# Fitting a minibinder to a DUF2141 protein

The surface we are covering is a largely nonpolar patch of strands and loops on a DUF2141 domain-containing protein from Sphingomonadales. Our binder has 67 residues and meets it mainly with two strands and two helices. Every structure and binding effect here is computed, not measured.

Target sequence: MLGAAPIARLDVGVSQMRSAKGSLRVCLTADPDNFPACVDDANAVTRSVPASTHALHFDGLPLGNYAVAVIHDENNNAKLDTLAGIPREGFGFSRNPPIRFGAPRFAAARFTVTSDANQQQIRMRYIF

Starting binder: QYYFNVFNDDGFLLLQSKTKKDAEEFISYFKKYLKENGKKLYIQKSKKYFKKHLKEFKKWLKKQLNQ

Predicted starting complex, target first:
């Protein structure tokens, strides 16, 4: 006998991008210790899409608490681009928390994926 | 002891300096680029020291870009 665990779909919208150049790097994780780094592949969904992308869809997500981090790599060079040590890449996080002292903690970006429709609209931000 | 904090328009902390002169020099260094992108930097005094500002954020960005 097979039991079905509840799973859901998440739609992530991205807005206020400075340009459509390059790519977006997206991290979706349910693990507070993996946010925002997303370096543990077993606990995170990562995706790289063209920066012209306005929406991403994630299927098959177990119900629970998640956070999303997005990076806009405008020149698509896969390395940190700086101006005198200041990052030029764009960034955004689920729940659009205030960002004053680095990336937010998981709790500030956390949202709940339920069996209903799940949507997060992320506003991109740039230091410069 | 006070710090001179440099923030952008979104309130992101870029620098804490013990002198106003260093904070002003930091801002002037980016003046042309900021103007071209419609951004401004601001100085505010604060008693608080913030350990996890730009350095940790750059580390995160670097890891994500290398993936």
């Amino acid at each position: 006998m097979l039991g079905a665990a509840p799973i859901a779909r998440l739609d992530v919208g991205v807005s206020q991008m400075r340009s459509a150049k390059g790519s977006l790097r997206v991290c979706l994780t349910a693990d507070p210790d993996n946010f925002p780094a997303c370096v543990d592949d077993a606990n995170a969904v990562t995706r790289s899409v063209p920066a012209s992308t306005h929406a991403l869809h994630f299927d098959g997500l177990p119900l629970g608490n998640y956070a999303v981090a997005v990076i806009h790599d405008e020149n698509n060079n896969a390395k940190l681009d700086t101006l005198a040590g200041i990052p030029r890449e764009g960034f955004g996080f689920s729940r659009n928390p205030p960002i004053r002292f680095g990336a937010p903690r998981f709790a500030a970006a956390r949202f709940t994926v339920t069996s209903d429709a799940n949507q997060q609209q992320i506003r991109m931000r740039y230091i410069f | 002891q006070y710090y001179f904090n440099v923030f952008n328009d979104d309130g992101f902390l870029l620098l804490q300096s013990k002198t106003k002169k260093d904070a002003e020099e930091f801002i002037s260094y980016f003046k042309k680029y900021l103007k071209e992108n419609g951004k401004k930097l601001y100085i505010q005094k604060s008693k608080k020291y913030f350990k996890k500002h730009l350095k940790e954020f750059k580390k995160w960005l670097k890891k994500q870009l290398n993936q």

Each round changes two binder residues, and the residues they touch belong to the target. We compare the result with the reference, the best design so far.

## Round 1

We begin with asparagine in place of both Leu13 and His53. Leu13, on the second strand, touches Phe101 and pairs its backbone with Arg100; His53, in a loop, grazes Phe101 and Gly102.

Predicted binding is essentially unchanged, and the reference stays. Asn13 keeps both contacts, probably because backbone pairing needs no particular side chain, while Asn53 only brushes Phe101.

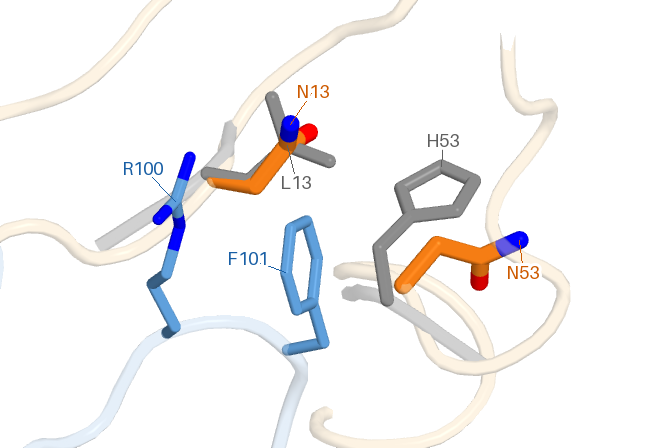
Asparagine in place of Leu13 and His53 near Arg100 and Phe101, with old side chains gray, new ones orange and target residues blue. In every panel, a dashed line is a polar contact in that particular model; the discussion ignores those that don't recur across predictions.

## Round 2

Next comes tyrosine in place of Phe30, which rests on Leu83, Ala84, Ile86 and Phe128 from the first helix. We also put methionine in place of Leu61, which meets Ile71, Leu80 and Pro87 from the second.

Predicted binding improves, and both changes enter the reference. Tyr30 keeps its neighbors except Ile86, while Met61 adds Glu89 and Phe91. Methionine's flexible reach may fill this pocket better, though we cannot divide the credit.

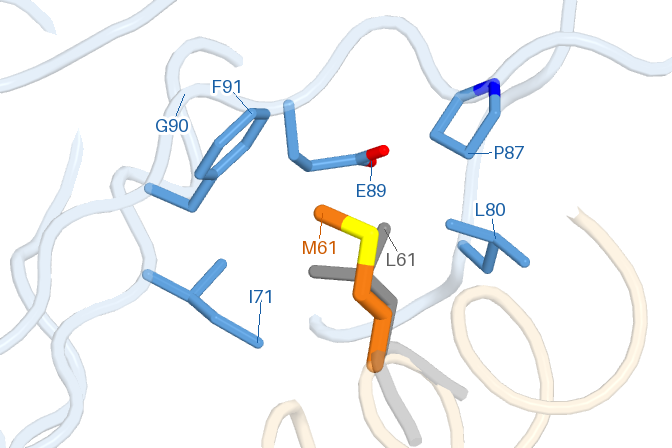
Methionine in place of Leu61, among Ile71, Leu80, Pro87, Glu89 and Phe91.

## Round 3

Now take phenylalanine in place of Leu13, beside Arg100 and Phe101, and isoleucine in place of Lys62, which lies against Leu80.

The improvement in predicted binding is large, so we keep both. The partners stay the same, but ring against ring and isoleucine against leucine may be better matches. The binder's Tyr30 also now hydrogen-bonds to the backbone of Leu83 and Ala84.

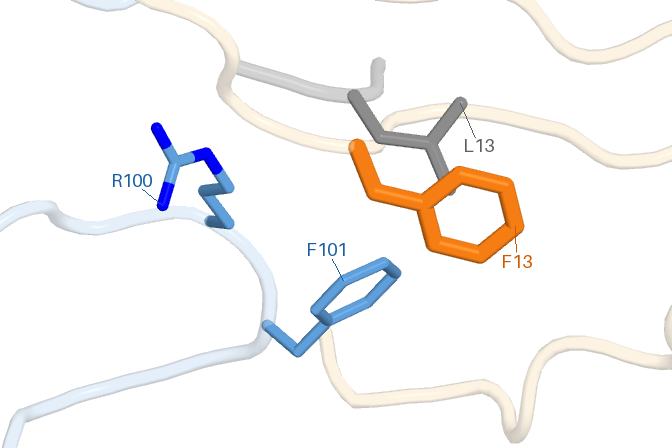
Phenylalanine in place of Leu13, with Arg100 and Phe101.

## Round 4

We try glutamine in place of Tyr30, which combines those bonds with packing on Leu83, Ala84, Ile86 and Phe128. With it comes isoleucine in place of Lys39, a loop residue touching Phe128 and bonding to Tyr126's backbone.

Predicted binding is sharply reduced. Both new residues retain only Phe128. Lost packing and hydrogen bonds probably outweigh a new salt bridge from the binder's Asp10 to Arg125.

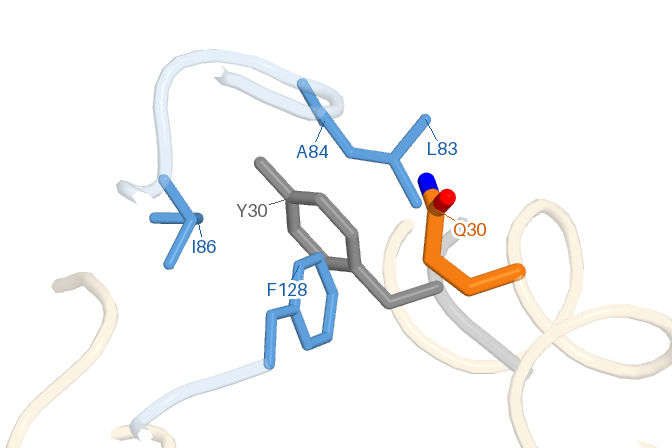
Glutamine in place of Tyr30, beside Leu83, Ala84, Ile86 and Phe128.

## Round 5

Here we put valine in place of two loop residues: Phe50, which leans on Phe101, and Gln67, which touches Val39 and bonds to Ala37's backbone.

The pair greatly reduces predicted binding. Val50 still meets Phe101, presumably covering less of it than a ring does. Val67 barely reaches Val39, and its side chain cannot hydrogen-bond.

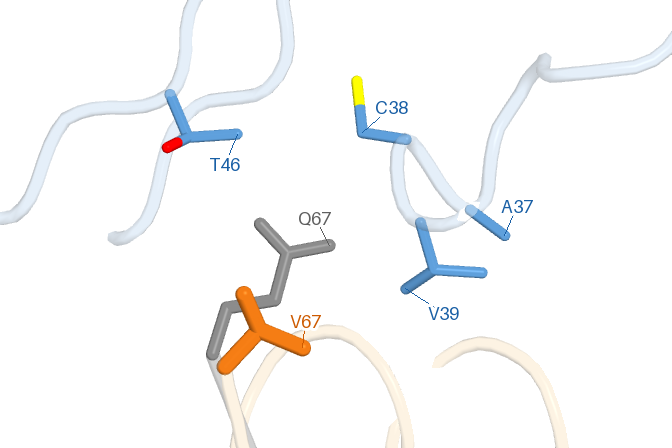
Valine in place of Gln67, near Ala37, Val39 and Thr46.

## Round 6

Consider threonine in place of His53, which in this reference packs against Phe101 and Gly102 and bonds to the latter's backbone. Alongside it is glutamate in place of Ile62, on Leu80.

We see much reduced predicted binding. Thr53 makes no lasting contact, and Glu62 sets a charge against leucine. Since asparagine was tolerated at 53 earlier, the glutamate may be the greater burden.

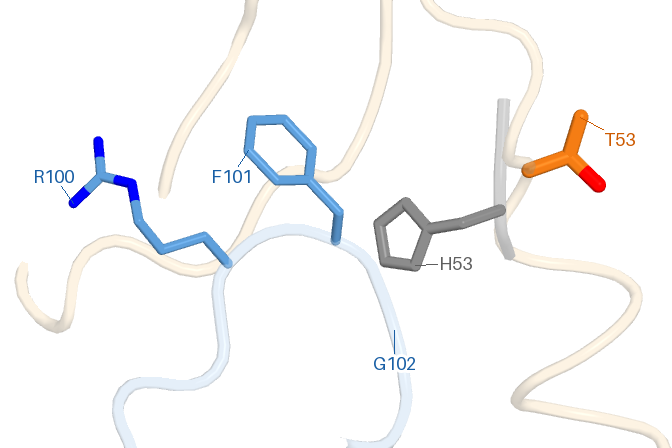
Threonine in place of His53, near Arg100, Phe101 and Gly102.

## Round 7

We put aspartate in place of both Tyr30, on the target's Leu83–Ile86 loop, and Gln64, a second-helix residue that touches Ile71 and bonds to the backbone of Arg25 and Ala69.

Predicted binding is greatly reduced. The model cannot place the binder reliably, so we have no new contacts to read. Burying short, charged side chains against nonpolar surface is a plausible cost.

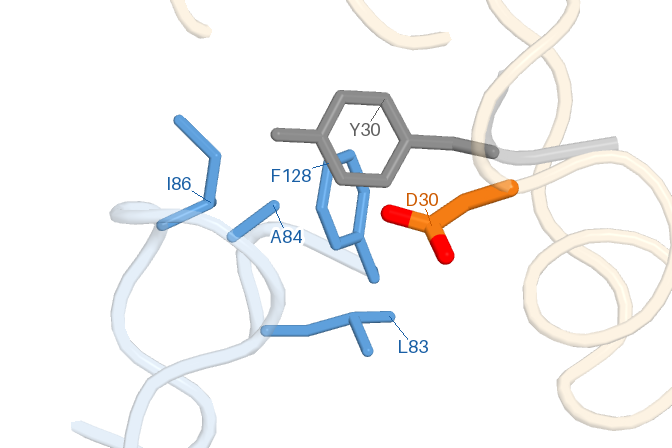
Aspartate in place of Tyr30, overlaid on the earlier pose beside Leu83, Ala84, Ile86 and Phe128.

## Round 8

This round has leucine in place of Tyr30, on that same loop, and phenylalanine in place of Leu54, which touches Pro87 from the second helix.

A large reduction in predicted binding follows. Leu30 keeps Leu83 and Phe128 but loses Ala84, Ile86 and the hydrogen bonds, suggesting that nonpolar character alone is insufficient. Phe54 adds Ile86 and Ile127 without rescuing the pair.

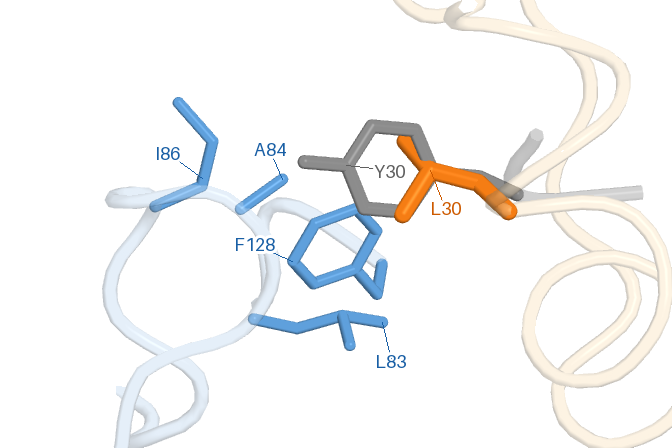
Leucine in place of Tyr30, beside Leu83, Ala84, Ile86 and Phe128.

## Round 9

Now we have leucine in place of Phe50, next to Phe101, and in place of Phe57, which covers Phe91, Gly102 and Ala103 from the second helix.

Predicted binding comes out far lower. Leu50 hardly touches Phe101. Leu57 keeps its partners, although a flat ring may fit better over glycine and alanine.

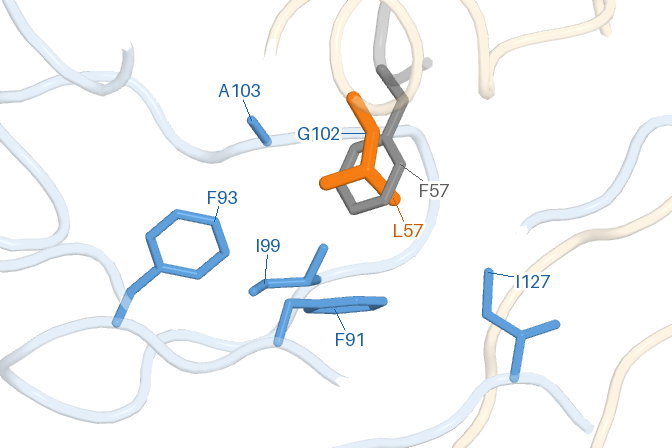
Leucine in place of Phe57, near Phe91, Gly102 and Ala103.

## Round 10

We try glutamine in place of Tyr33, which meets Leu83 from the first helix, and tryptophan in place of Leu65, which nestles among Ile71, Asp73, Ala78, Lys79 and Leu80.

This reduces predicted binding severely and leaves no trustworthy arrangement of the complex. Tryptophan may overfill the leucine's niche, while glutamine gives up an aromatic face.

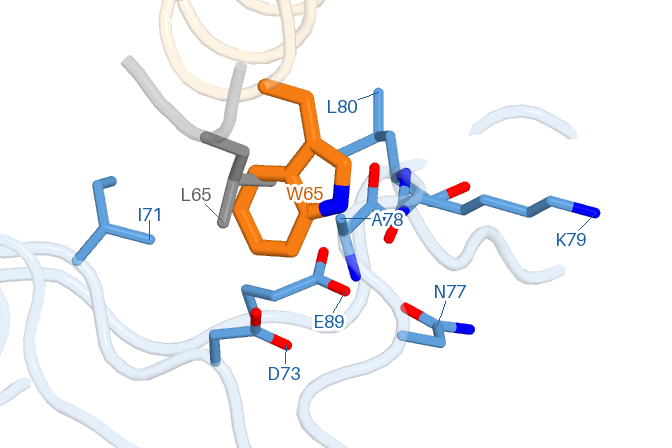
Tryptophan in place of Leu65, among Ile71, Asp73, Ala78, Lys79 and Leu80.

## Round 11

Next is glutamine in place of Leu34, which touches Phe128 from the first helix, with tryptophan in place of Gln64, beside Arg25, Ala69 and Ile71.

Predicted binding is heavily reduced, and the binder's placement is uncertain. The large ring may not fit at 64, though the polar residue at 34 could also contribute.

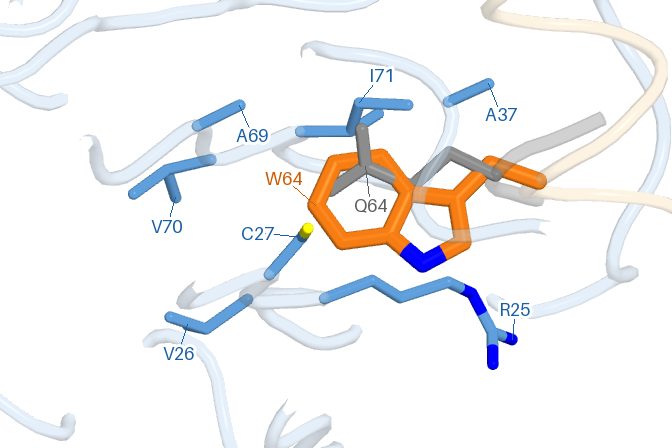
Tryptophan in place of Gln64, near Arg25, Ala69 and Ile71.

## Round 12

We put arginine in place of Leu65, in its niche between Ile71 and Leu80, and serine in place of Gln67, the contact with Ala37 and Val39.

The result is a steep reduction in predicted binding, with no dependable model of the complex. Like tryptophan, arginine may be too large at 65, and serine shortens the reach at 67.

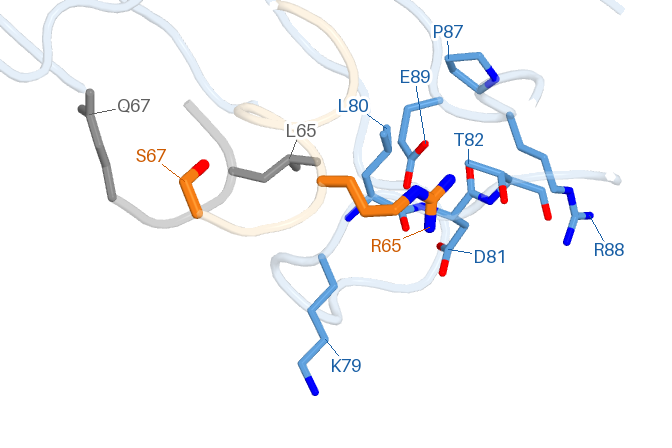
Arginine in place of Leu65 and serine in place of Gln67, overlaid on the earlier pose near Lys79, Leu80 and Glu89.

## Round 13

Here is tyrosine in place of Phe50, against Phe101, and phenylalanine in place of Ile62, against Leu80.

Predicted binding is much reduced. Tyr50 keeps its partner, but Phe62 scarcely touches Leu80, and the binder's His53 loses Gly102. Shape may matter at 62 as much as nonpolar character, though the added hydroxyl at 50 could share the blame.

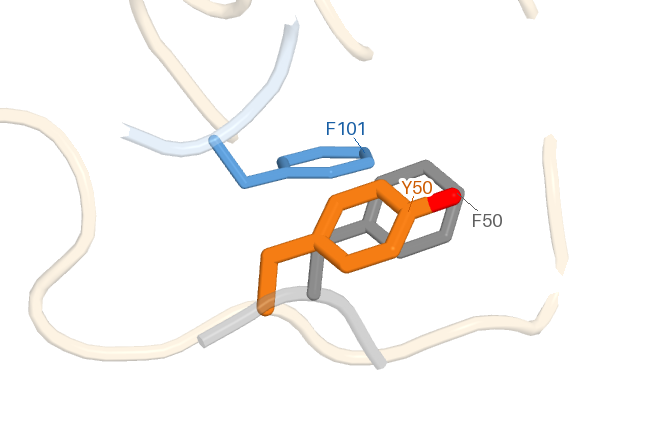
Tyrosine in place of Phe50, beside Phe101.

## Round 14

Take alanine in place of Leu34, on Phe128, and leucine in place of Gln64, which touches Ile71 and bonds to the backbone of Arg25 and Ala69.

Predicted binding is improved, and this becomes the reference. Ala34 only skims Phe128, while Leu64 trades the hydrogen bonds for packing against Arg25, Cys27, Ala37 and Ile71. A medium, nonpolar side chain may suit this pocket, consistent with the aspartate and tryptophan results, but neither change is tested alone.

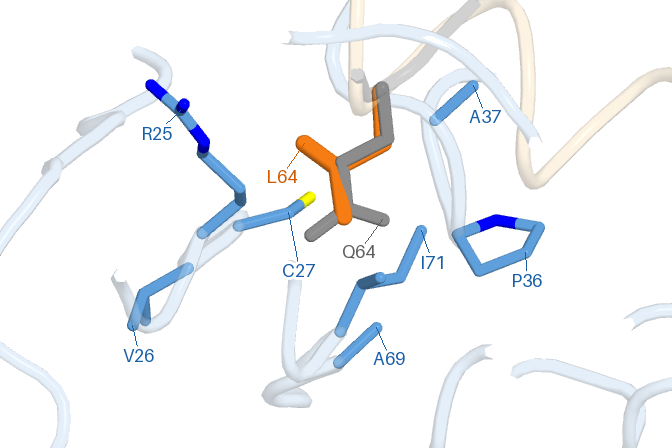
Leucine in place of Gln64, among Arg25, Cys27, Ala37 and Ile71.

## Round 15

On the second strand, we put valine in place of Phe13, beside Arg100 and Phe101, and tyrosine in place of Leu14, which touches Ile86.

Predicted binding is reduced by a wide margin. Val13 keeps its partners, and Tyr14 adds Ile127, Phe128 and a bond to Ile127's backbone. Those contacts do not explain the decline, though the binder's Phe7 loses Phe101 and its Leu41 loses Phe128.

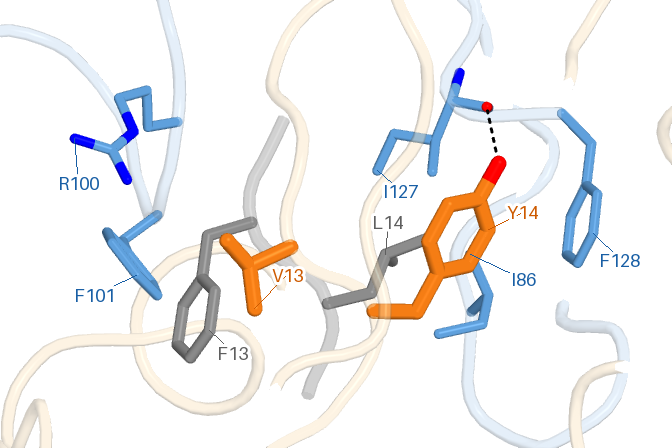
Valine in place of Phe13 and tyrosine in place of Leu14, with Ile86, Arg100, Phe101, Ile127 and Phe128.

## Round 16

We try methionine in place of Leu14, on Ile86, and phenylalanine in place of Leu54, on Pro87.

The reduction in predicted binding is large. Both new residues touch Ile86 and Ile127, while the binder's Tyr30 loses Ile86 and its bond to Ala84. Extra bulk here may unsettle the tyrosine's fit.

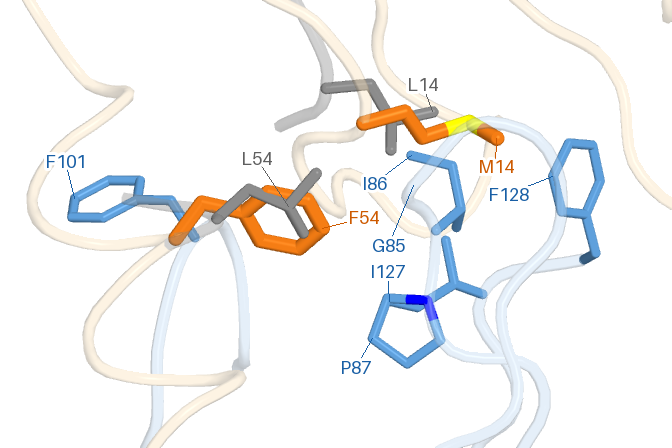
Methionine in place of Leu14 and phenylalanine in place of Leu54, with Ile86, Pro87, Ile127 and Phe128.

## What this target wants

The best design comes from round 14 and carries Phe13, Tyr30, Ala34, Met61, Ile62 and Leu64. Its predicted binding is greatly improved over the start, and its interface is modelled with confidence.

Final binder: QYYFNVFNDDGFFLLQSKTKKDAEEFISYYKKYAKENGKKLYIQKSKKYFKKHLKEFKKWMIKLLNQ

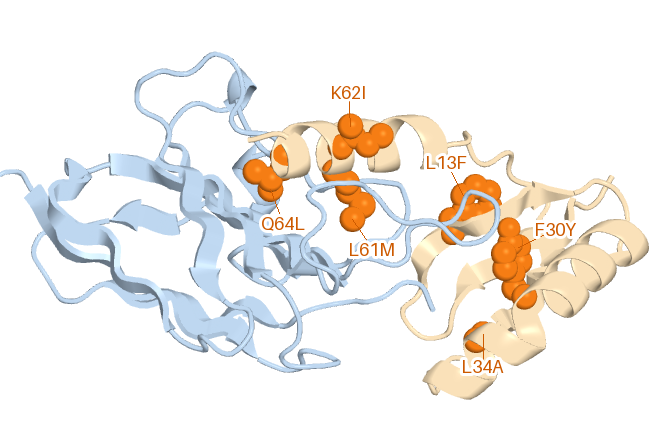
The final complex, with the target pale blue, the binder pale orange and changed side chains as orange spheres.

The predictions favor aromatic binder residues around the target's loops: Phe13 and Phe50 on Phe101, Phe57 over Gly102 and Ala103, and Tyr30 packing and hydrogen-bonding at Ala84. Position 13 also pairs its backbone with Arg100. The binder's Phe12 and Trp60, never varied, cover Phe91.

Around the target's Ile71 and Leu80, the predictions favor medium, nonpolar side chains: Met61, Ile62, Leu64 and Leu65. They argue against charge at 30, 62, 64 and 65, large rings at 62, 64 and 65, and anything bulkier than leucine at 14 and 54. Because the changes come in pairs, each preference is an inference, and added contacts alone do not guarantee better predicted binding.